Scientist: The target is an HPr-rel-A system PqqD family protein from Marinobacterium: MDELRWYLDFSYAEASRRWQDGAVVFHPLSGDTFELNDLADHLLCCLDGQNPQTTESLIGQAAALYVEIEELPRIVGDTLHLLQECQLVRAL

The starting binder is a nanobody: QLQLVESGGGLVQAGGSLRLSCTASGSASSMGWFRQGPGKEREFVAVILGSDGQPYYVDSVKGRFTISRDNAKNTLYLQMNSLKSEDTAVYYCAAAERGSKRMDYWGKGTRVTVSS

Here is the predicted structure of the unmutated complex.
């Protein structure tokens, strides 16, 4: 009955640079560079060096910074799936 | 300025239960609980989002902790069951007003100590 659990297989802190309202990450295997908005950066930080986490847990952690964003649960879910398409996160 | 006052902390043996309360001086949109254990950074525990009225939990407490609120009393609760030594922390209530981007109001915290 468990939801998807998200995790990183690389160090986001080592692969990324942050400024202003976003971040840039180098994909460790492809060498591609991705520009990330604040939410994507935050989600990757929450996953960095951690055990796999559910979407529910990540929604709550996003709420600490983005509590009044309308449809935050959907936006977090969409962001995780986009990151997965970019191979920046994996799901169990 | 919204003020938050936590209560209900204390010393409890592992496997026990505690109920935390947080009374707000006015209405808030979202309210939640965070905690800071010894030598650790503050971490998310649970929140009720104002946008959908639904609770969200960190995975380590899911099934053991239940967040709830009584809007008539401006009070947020955290029922903590099956407590573990890892749950030892200062628990902070946090809240956001309607239209706020983040949790801007924080209580002073209430200490929970779980002994083995």
């Amino acid at each position: 009955m468990d939801e998807l659990r998200w995790y990183l297989d690389f160090s986001y802190a080592e692969a990324s640079r942050r400024w202003q309202d976003g971040a840039v990450v180098f994909h460790p295997l492809s060498g591609d560079t991705f520009e990330l908005n604040d939410l994507a950066d935050h989600l990757l930080c929450c996953l960095d060096g951690q055990n796999p986490q559910t979407t529910e847990s990540l929604i709550g952690q996003a709420a600490a910074l983005y509590v009044e964003i309308e449809e935050l649960p959907r936006i977090v879910g969409d962001t995780l799936h986009l990151l997965q398409e970019c191979q920046l996160v994996r799901a169990l | 300025q919204l003020q938050l006052v936590e209560s209900g902390g204390g010393l409890v043996q592992a496997g026990g239960s505690l109920r935390l309360s947080c009374t707000a001086s006015g209405s808030a949109s979202s309210m939640g609980w965070f905690r800071q254990g010894p030598g650790k950074e503050r971490e998310f525990v649970a929140v009720i989002l104002g946008s959908d009225g639904q609770p969200y939990y960190v995975d380590s407490v899911k099934g053991r902790f239940t967040i709830s609120r009584d809007n008539a009393k401006n009070t947020l609760y955290l029922q903590m069951n099956s407590l573990k030594s890892e749950d030892t922390a200062v628990y902070y209530c946090a809240a956001a007003e309607r239209g706020s981007k983040r949790m801007d109001y924080w209580g002073k915290g209430t200490r929970v100590t779980v002994s083995s």

Numbering runs sequentially along each chain, without an antibody scheme. How does the nanobody sit?

Colleague: Every structure and outcome here is computed, and none is confirmed by experiment. The binder lies along a helical stretch of the target and the adjoining loops. Its Phe44 rests on target Gly60 and Gln61, its Phe34 on target Ala64, its Leu49 on target Pro73, and its Tyr56 across target Glu56, Ile59 and Pro73. Binder Asp59 forms a salt bridge with target Arg5 and hydrogen bonds to target Thr54, while binder Lys62 pairs with target Glu56.

Further along, binder Ser30 and Ala96 meet target Val67, and binder Arg102 lies against target Leu65. The backbone of binder Lys101 hydrogen bonds to that of target Tyr66 and Val67.

Scientist: Is binding better after the binder swap Tyr56Ile, or not?

Colleague: It's predicted to be far worse. Tyrosine spans target Glu56, Ile59 and Pro73, whereas with isoleucine the binder cannot be placed reliably. A short, branched side chain probably cannot cover the surface that the flat ring does.

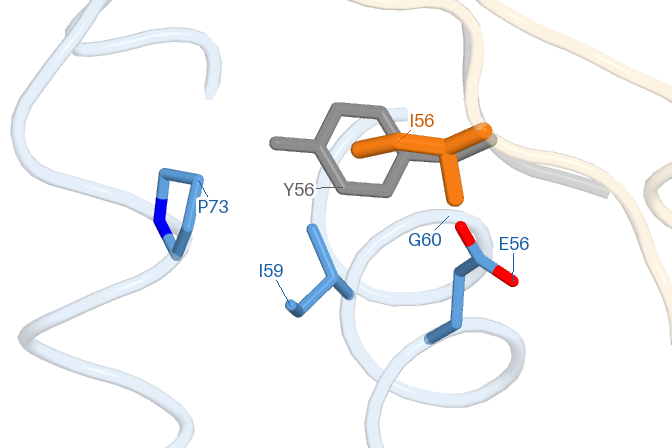
Tyr56Ile, with the old side chain in gray, the new one in orange, and target Glu56, Ile59, Gly60 and Pro73 in blue. Only one of the repeated predictions is pictured each time, with dashes for its possible hydrogen bonds; the description keeps to bonds found in a majority of the models.

Scientist: I only have budget for variants that improve binding. Does Leu49Phe/Arg102Asp qualify?

Colleague: It doesn't; predicted binding drops sharply. The original residues touch target Pro73 and Leu65 respectively, and the variant has no dependable pose. Phenylalanine may crowd the proline, or aspartate may suit the greasy leucine poorly, but this trial cannot separate the two.

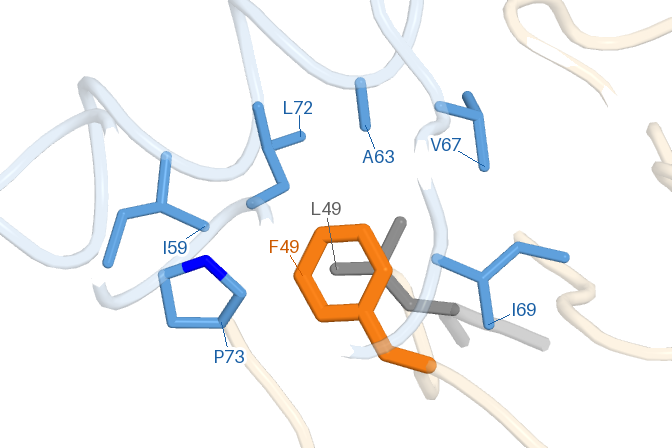
Leu49Phe, with target residues including Ile59, Val67 and Pro73.

Scientist: How does Tyr56Met alter the way the binder recognises the target?

Colleague: Modelled recognition worsens, and the pose is too uncertain to assign methionine any contacts. Since isoleucine also falls short, hydrophobicity alone seems insufficient against target Ile59 and Pro73. Aromatic rings often stack well on proline, which may favor tyrosine.

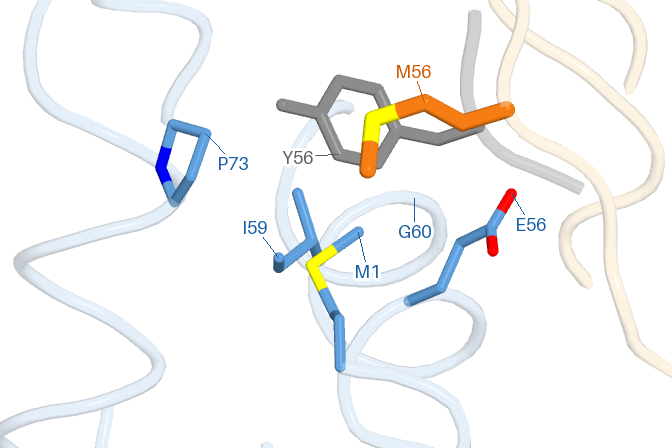
Tyr56Met, with target residues including Glu56, Ile59 and Pro73.

Scientist: Is the Ser100Arg/Arg102Gly variant a stronger binder?

Colleague: Yes, it's predicted to be stronger, and it becomes the working design. Binder position 100 only grazes target Val67 and Glu68 with either residue. Gly102 gives up arginine's packing against target Leu65 and lightly skirts target Ala63 through Val67. Next door, binder Met103 gains a backbone hydrogen bond with the backbone of target Ala64. Glycine may let the main chains approach, though this pair alone cannot assign the credit.

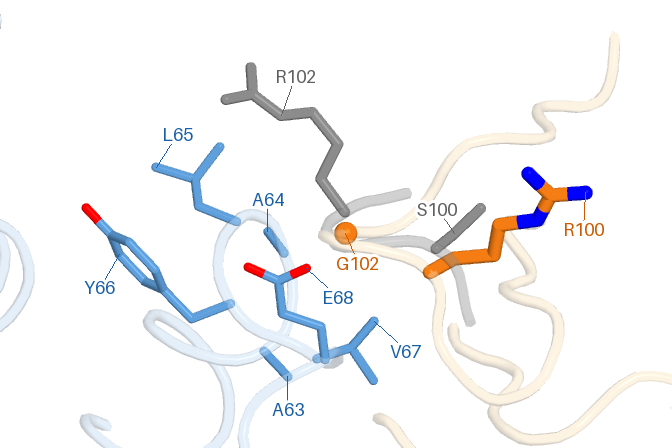
Ser100Arg/Arg102Gly, with target Ala63 through Glu68.

Scientist: In what direction, if any, would Ser29Lys move binding?

Colleague: In neither; predicted binding stays about level. Serine has no consistent partner in this design, and lysine reaches target Glu68. The charges are complementary, but they form no salt bridge, and the contact apparently adds little. Serine stays.

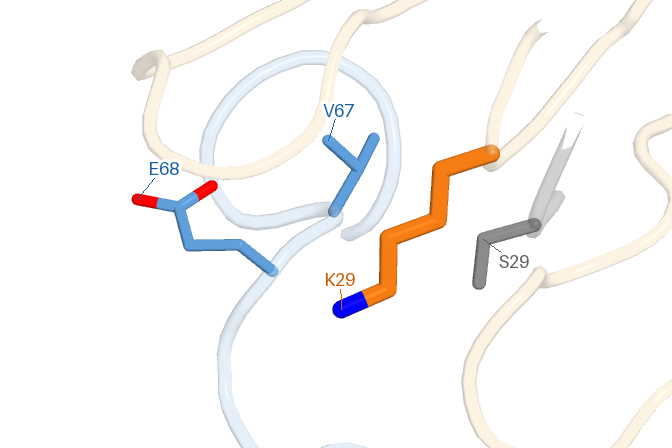
Ser29Lys beside target Val67 and Glu68.

Scientist: Is binding better after Gly102Arg, or not?

Colleague: It's computed to be far worse. Glycine's light contact along target Ala63 to Val67 gives way to an unreliable pose. Because binder Arg100 remains, this reversal isolates position 102 and shows that the working design depends on the glycine, perhaps for its small size or backbone freedom.

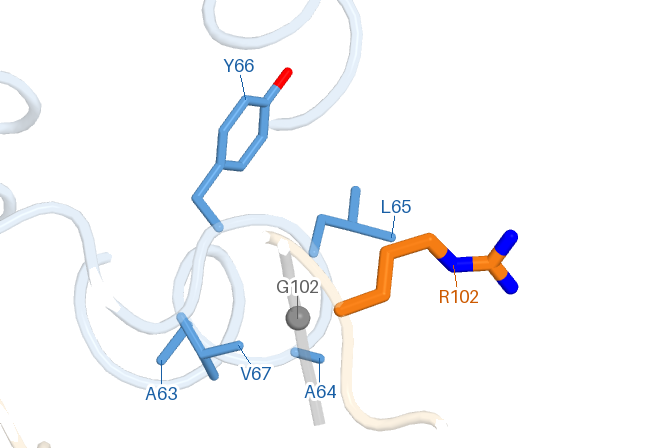
Gly102Arg beside target Ala63 through Val67.

Scientist: Does Ser51Thr/Arg98Pro earn a place in my budget?

Colleague: It doesn't; expected binding is essentially flat, so neither swap is kept. Neither position holds a lasting target contact before or after. Elsewhere, binder Val47 and Met103 gain packing against target Ala63 and Ala64 respectively, while binder Asp59 comes near target Glu3. Repulsion between those negative charges might offset the packing.

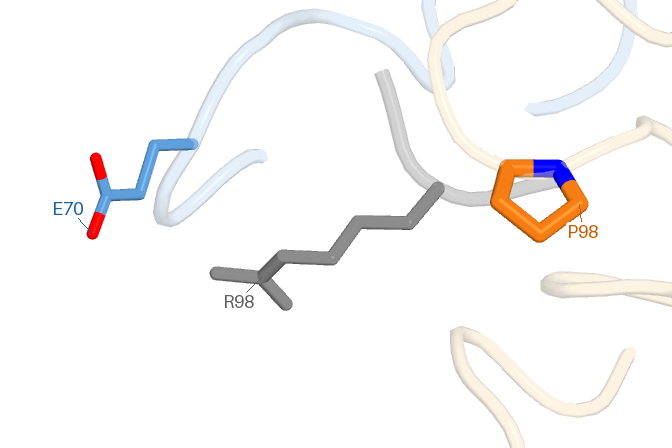
Arg98Pro, with target Glu70.

Scientist: How does Gln54Arg alter recognition of the target?

Colleague: Predicted recognition improves, and the swap joins the working design. Neither glutamine nor arginine consistently touches the target. Binder Met103 gains packing against target Ala64, but that also appears in the previous trial without a net benefit, so the contacts don't clearly explain this result.

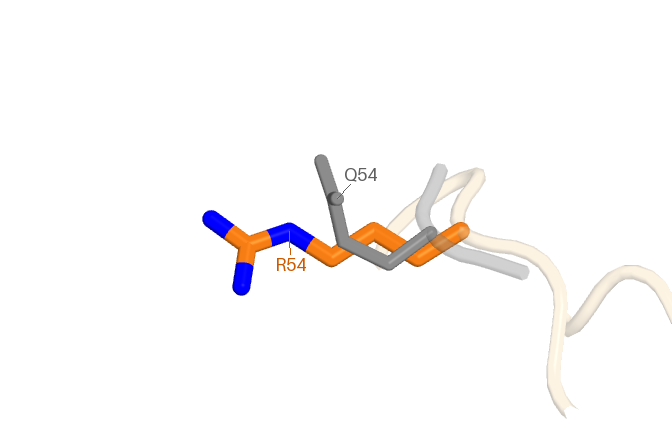
Gln54Arg, with no target residue close enough to be drawn.

Scientist: Is the Met103Phe variant a stronger binder?

Colleague: Yes, stronger in the prediction, and it is carried forward. Methionine contacts target Ala64 through packing and a backbone hydrogen bond; phenylalanine lies against both target Ala64 and Val67. A broad, rigid ring plausibly covers those small hydrophobic side chains better. Binder Asp59 also gains packing and a backbone hydrogen bond with target Ser57, while binder Lys101 loses a backbone bond to target Glu68 that the preceding design makes.

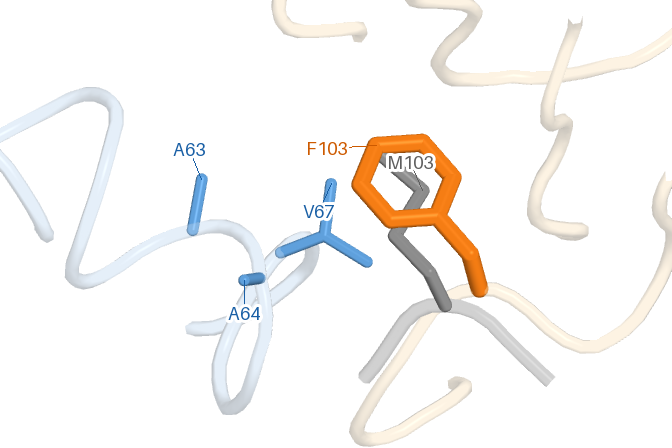
Met103Phe beside target Ala63, Ala64 and Val67.

Scientist: Which way, if any, would Glu97Gly move binding?

Colleague: Downward, by the prediction. Both residues only brush target Glu68, but binder Lys101 loses its backbone hydrogen bond with target Tyr66. Glycine here may loosen the binder loop that presents that backbone, so a residue can matter while hardly touching the target.

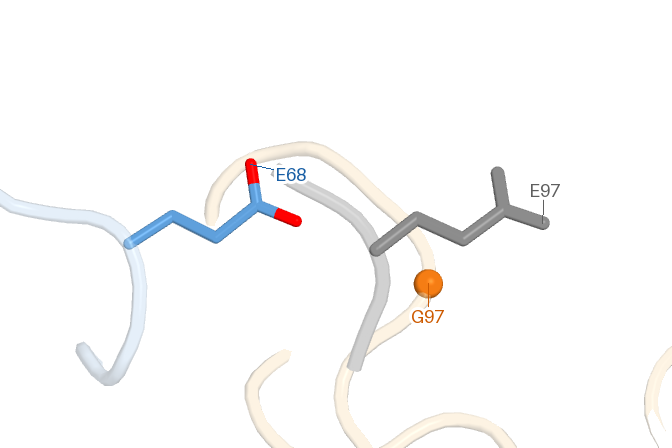
Glu97Gly, with target Glu68.

Scientist: Is binding better after Asp52Trp/Gly102His, or not?

Colleague: It's predicted to be much worse. Binder Asp52 sits at the fringe of target Pro73, and Gly102 skims target Ala64, Leu65 and Val67. With both enlarged, no trustworthy pose emerges. Crowding by histidine would fit the arginine result at 102, but tryptophan may contribute too.

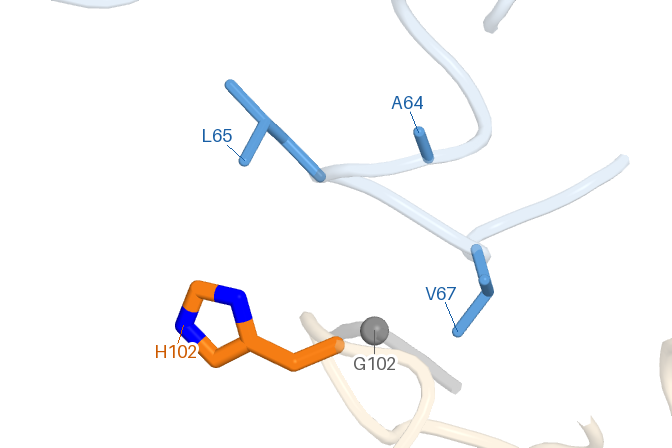
Gly102His beside target Ala64, Leu65 and Val67.

Scientist: Does Ser29Tyr/Arg100Ser qualify for the budget?

Colleague: It doesn't; modelled binding goes down. In the current working design, binder Ser29 hydrogen bonds to target Glu68, and tyrosine loses that bond without finding another partner. Ser100 makes a backbone hydrogen bond with the same glutamate, which arginine only grazes, while binder Asp59 loses its backbone bond to target Ser57. The losses seem to outweigh the gain, though neither swap can be blamed alone.

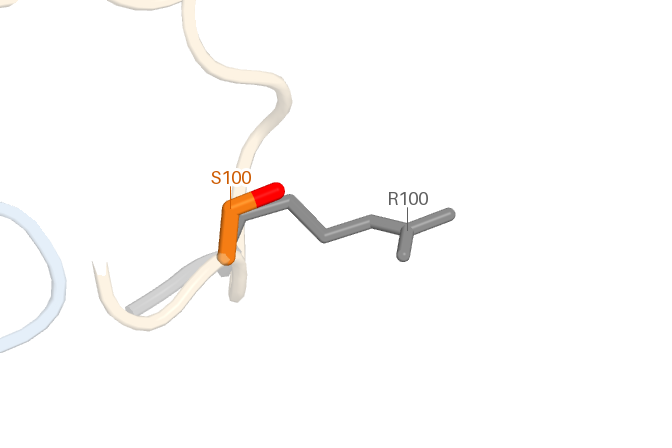
Arg100Ser, with no target residue near enough to be drawn.

Scientist: What does Ser30Arg do to recognition?

Colleague: Predicted recognition worsens greatly. Binder Ser30 also hydrogen bonds to target Glu68 at this stage, and with arginine the binder's placement becomes uncertain. A positive charge near glutamate sounds attractive, but the site may have room only for a small hydrogen bond donor.

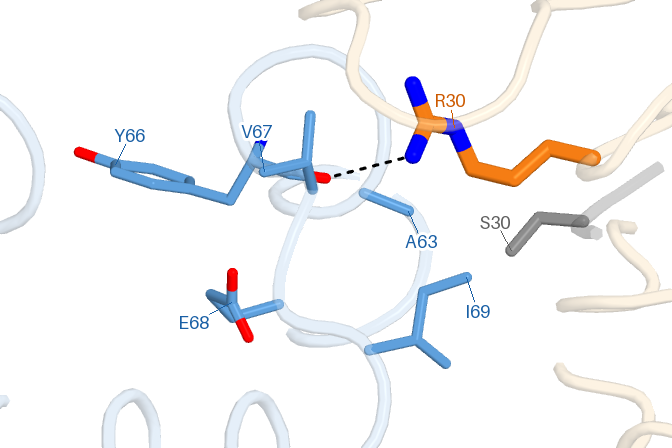
Ser30Arg, with target residues including Tyr66, Val67 and Glu68.

Scientist: Is the Gly102Met variant a stronger binder?

Colleague: No, it's predicted to be far weaker. Methionine makes only glancing contact with target Ala64, Leu65 and Val67, as glycine does, and binder Ala96 gains packing against target Val67. Those contacts don't explain the drop. The loop may need a backbone shape that glycine adopts more easily.

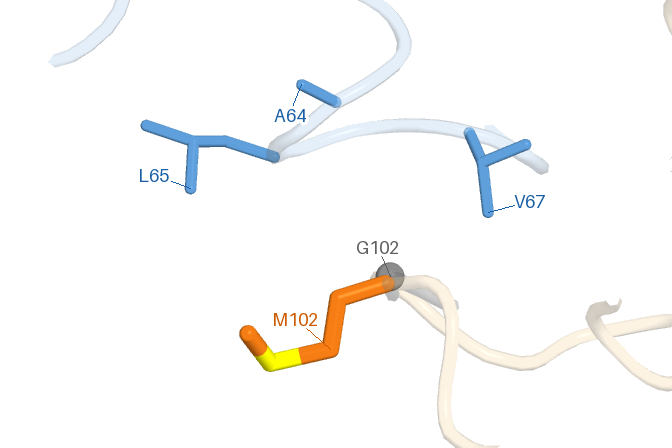
Gly102Met beside target Ala64, Leu65 and Val67.

Scientist: In what direction, if any, would Arg98Asn/Gly99Lys move binding?

Colleague: Downward, as computed. Asparagine loses arginine's faint contact with target Glu68, and lysine merely brushes that glutamate, as glycine does. Moving the positive charge along the loop thus yields no salt bridge. Binder Asp59 also loses its backbone bond to target Ser57, suggesting a small shift that either swap could cause.

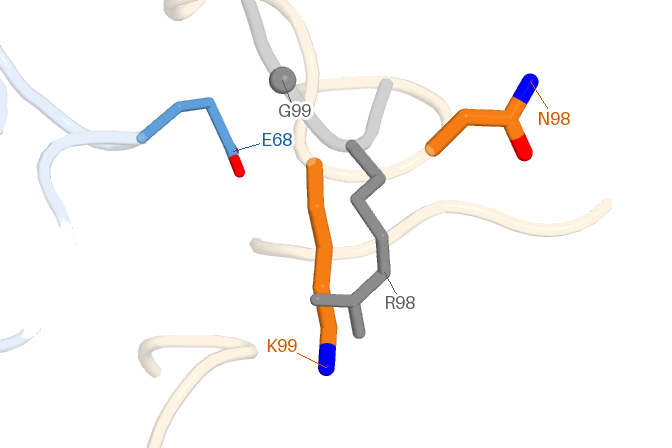
Arg98Asn/Gly99Lys, with target Glu68.

Scientist: Is binding better after Leu49Lys/Ala96Trp, or not?

Colleague: It's far worse in the prediction, and the binder sits differently. Leucine's packing against target Pro73 is replaced by a lysine hydrogen bond to the backbone of target Leu65. Tryptophan rests on target Ala64 and Leu65, whereas alanine lightly touches target Val67 and Glu68. Charge at a hydrophobic contact, added bulk, or both may displace the binder.

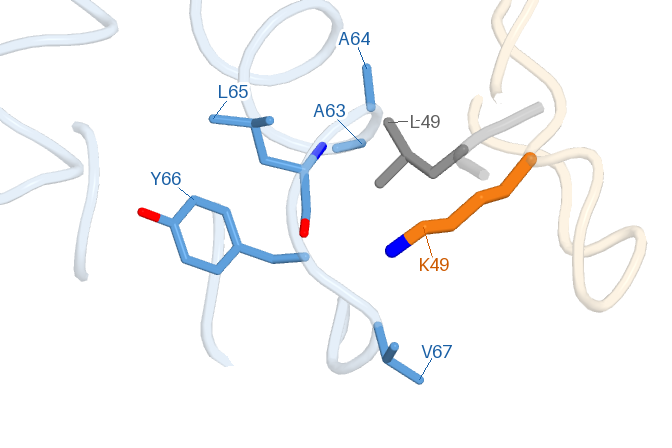
Leu49Lys, with the old binder laid onto the new pose beside target Ala63 through Val67.

Scientist: Does Gly102Leu qualify as an improvement worth paying for?

Colleague: It doesn't; predicted binding falls. Leucine settles against target Leu65, which glycine only skims, and binder Ala96 gains packing against target Val67. The hydrophobic contact may explain why leucine costs less than methionine or arginine, but it apparently cannot replace what glycine allows the backbone to do.

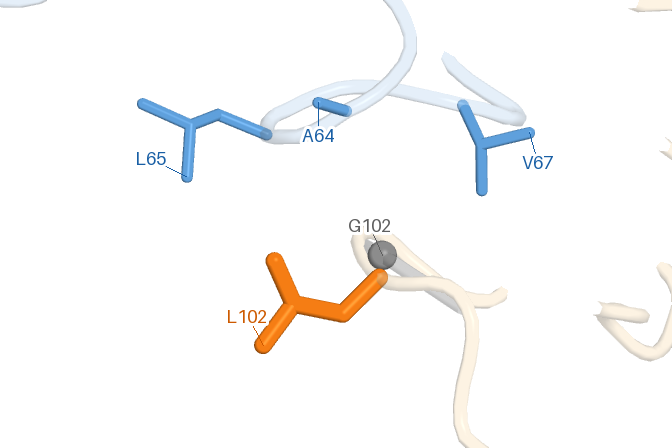
Gly102Leu beside target Ala64, Leu65 and Val67.

Scientist: Which design comes out best overall?

Colleague: The one carrying Gln54Arg/Ser100Arg/Arg102Gly/Met103Phe. It is predicted to bind far better than the start, with moderate confidence in the modelled interface.

Its sequence is: QLQLVESGGGLVQAGGSLRLSCTASGSASSMGWFRQGPGKEREFVAVILGSDGRPYYVDSVKGRFTISRDNAKNTLYLQMNSLKSEDTAVYYCAAAERGRKGFDYWGKGTRVTVSS

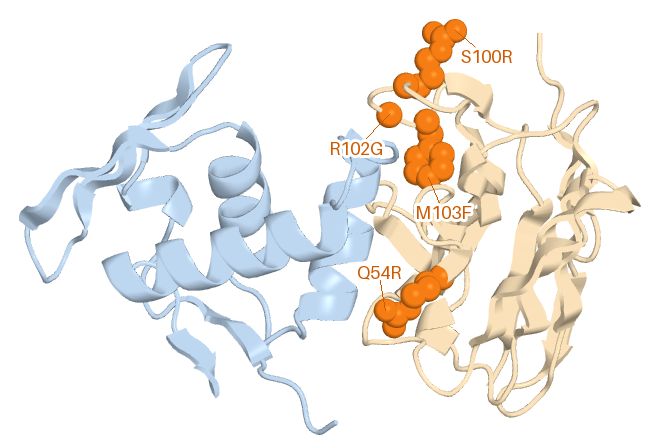
The whole final complex, with the target in pale blue, the binder in pale orange and the side chains that differ from the start as orange spheres.

Scientist: So what does this target want from a binder?

Colleague: The predictions favor hydrophobic cover, with binder Tyr56 over target Ile59 and Pro73, binder Leu49 on that proline, and binder Phe103 across target Ala64 and Val67. Aromatic rings do better than the alternatives tried at 56 and 103. Binder Phe34 and Phe44 add packing, and binder Asp59 and Lys62 pair with target Arg5 and Glu56, though no swap tests them.

They also favor glycine at binder 102, beside the Lys101 backbone bonds to target Tyr66 and Val67, and a small hydrogen bond donor at binder 30 facing target Glu68. Binder Ser29 shares that partner, although lysine is tolerated there in an earlier design. Binder Arg54 helps for unclear reasons, while Arg100 has no separately established benefit.

The predictions argue against larger residues at binder 102, arginine at 30 and glycine at 97, and, from paired swaps only, against extra bulk or charge at 49 and bulk at 96. Preserving the close backbone fit appears to matter more than adding side chain contacts.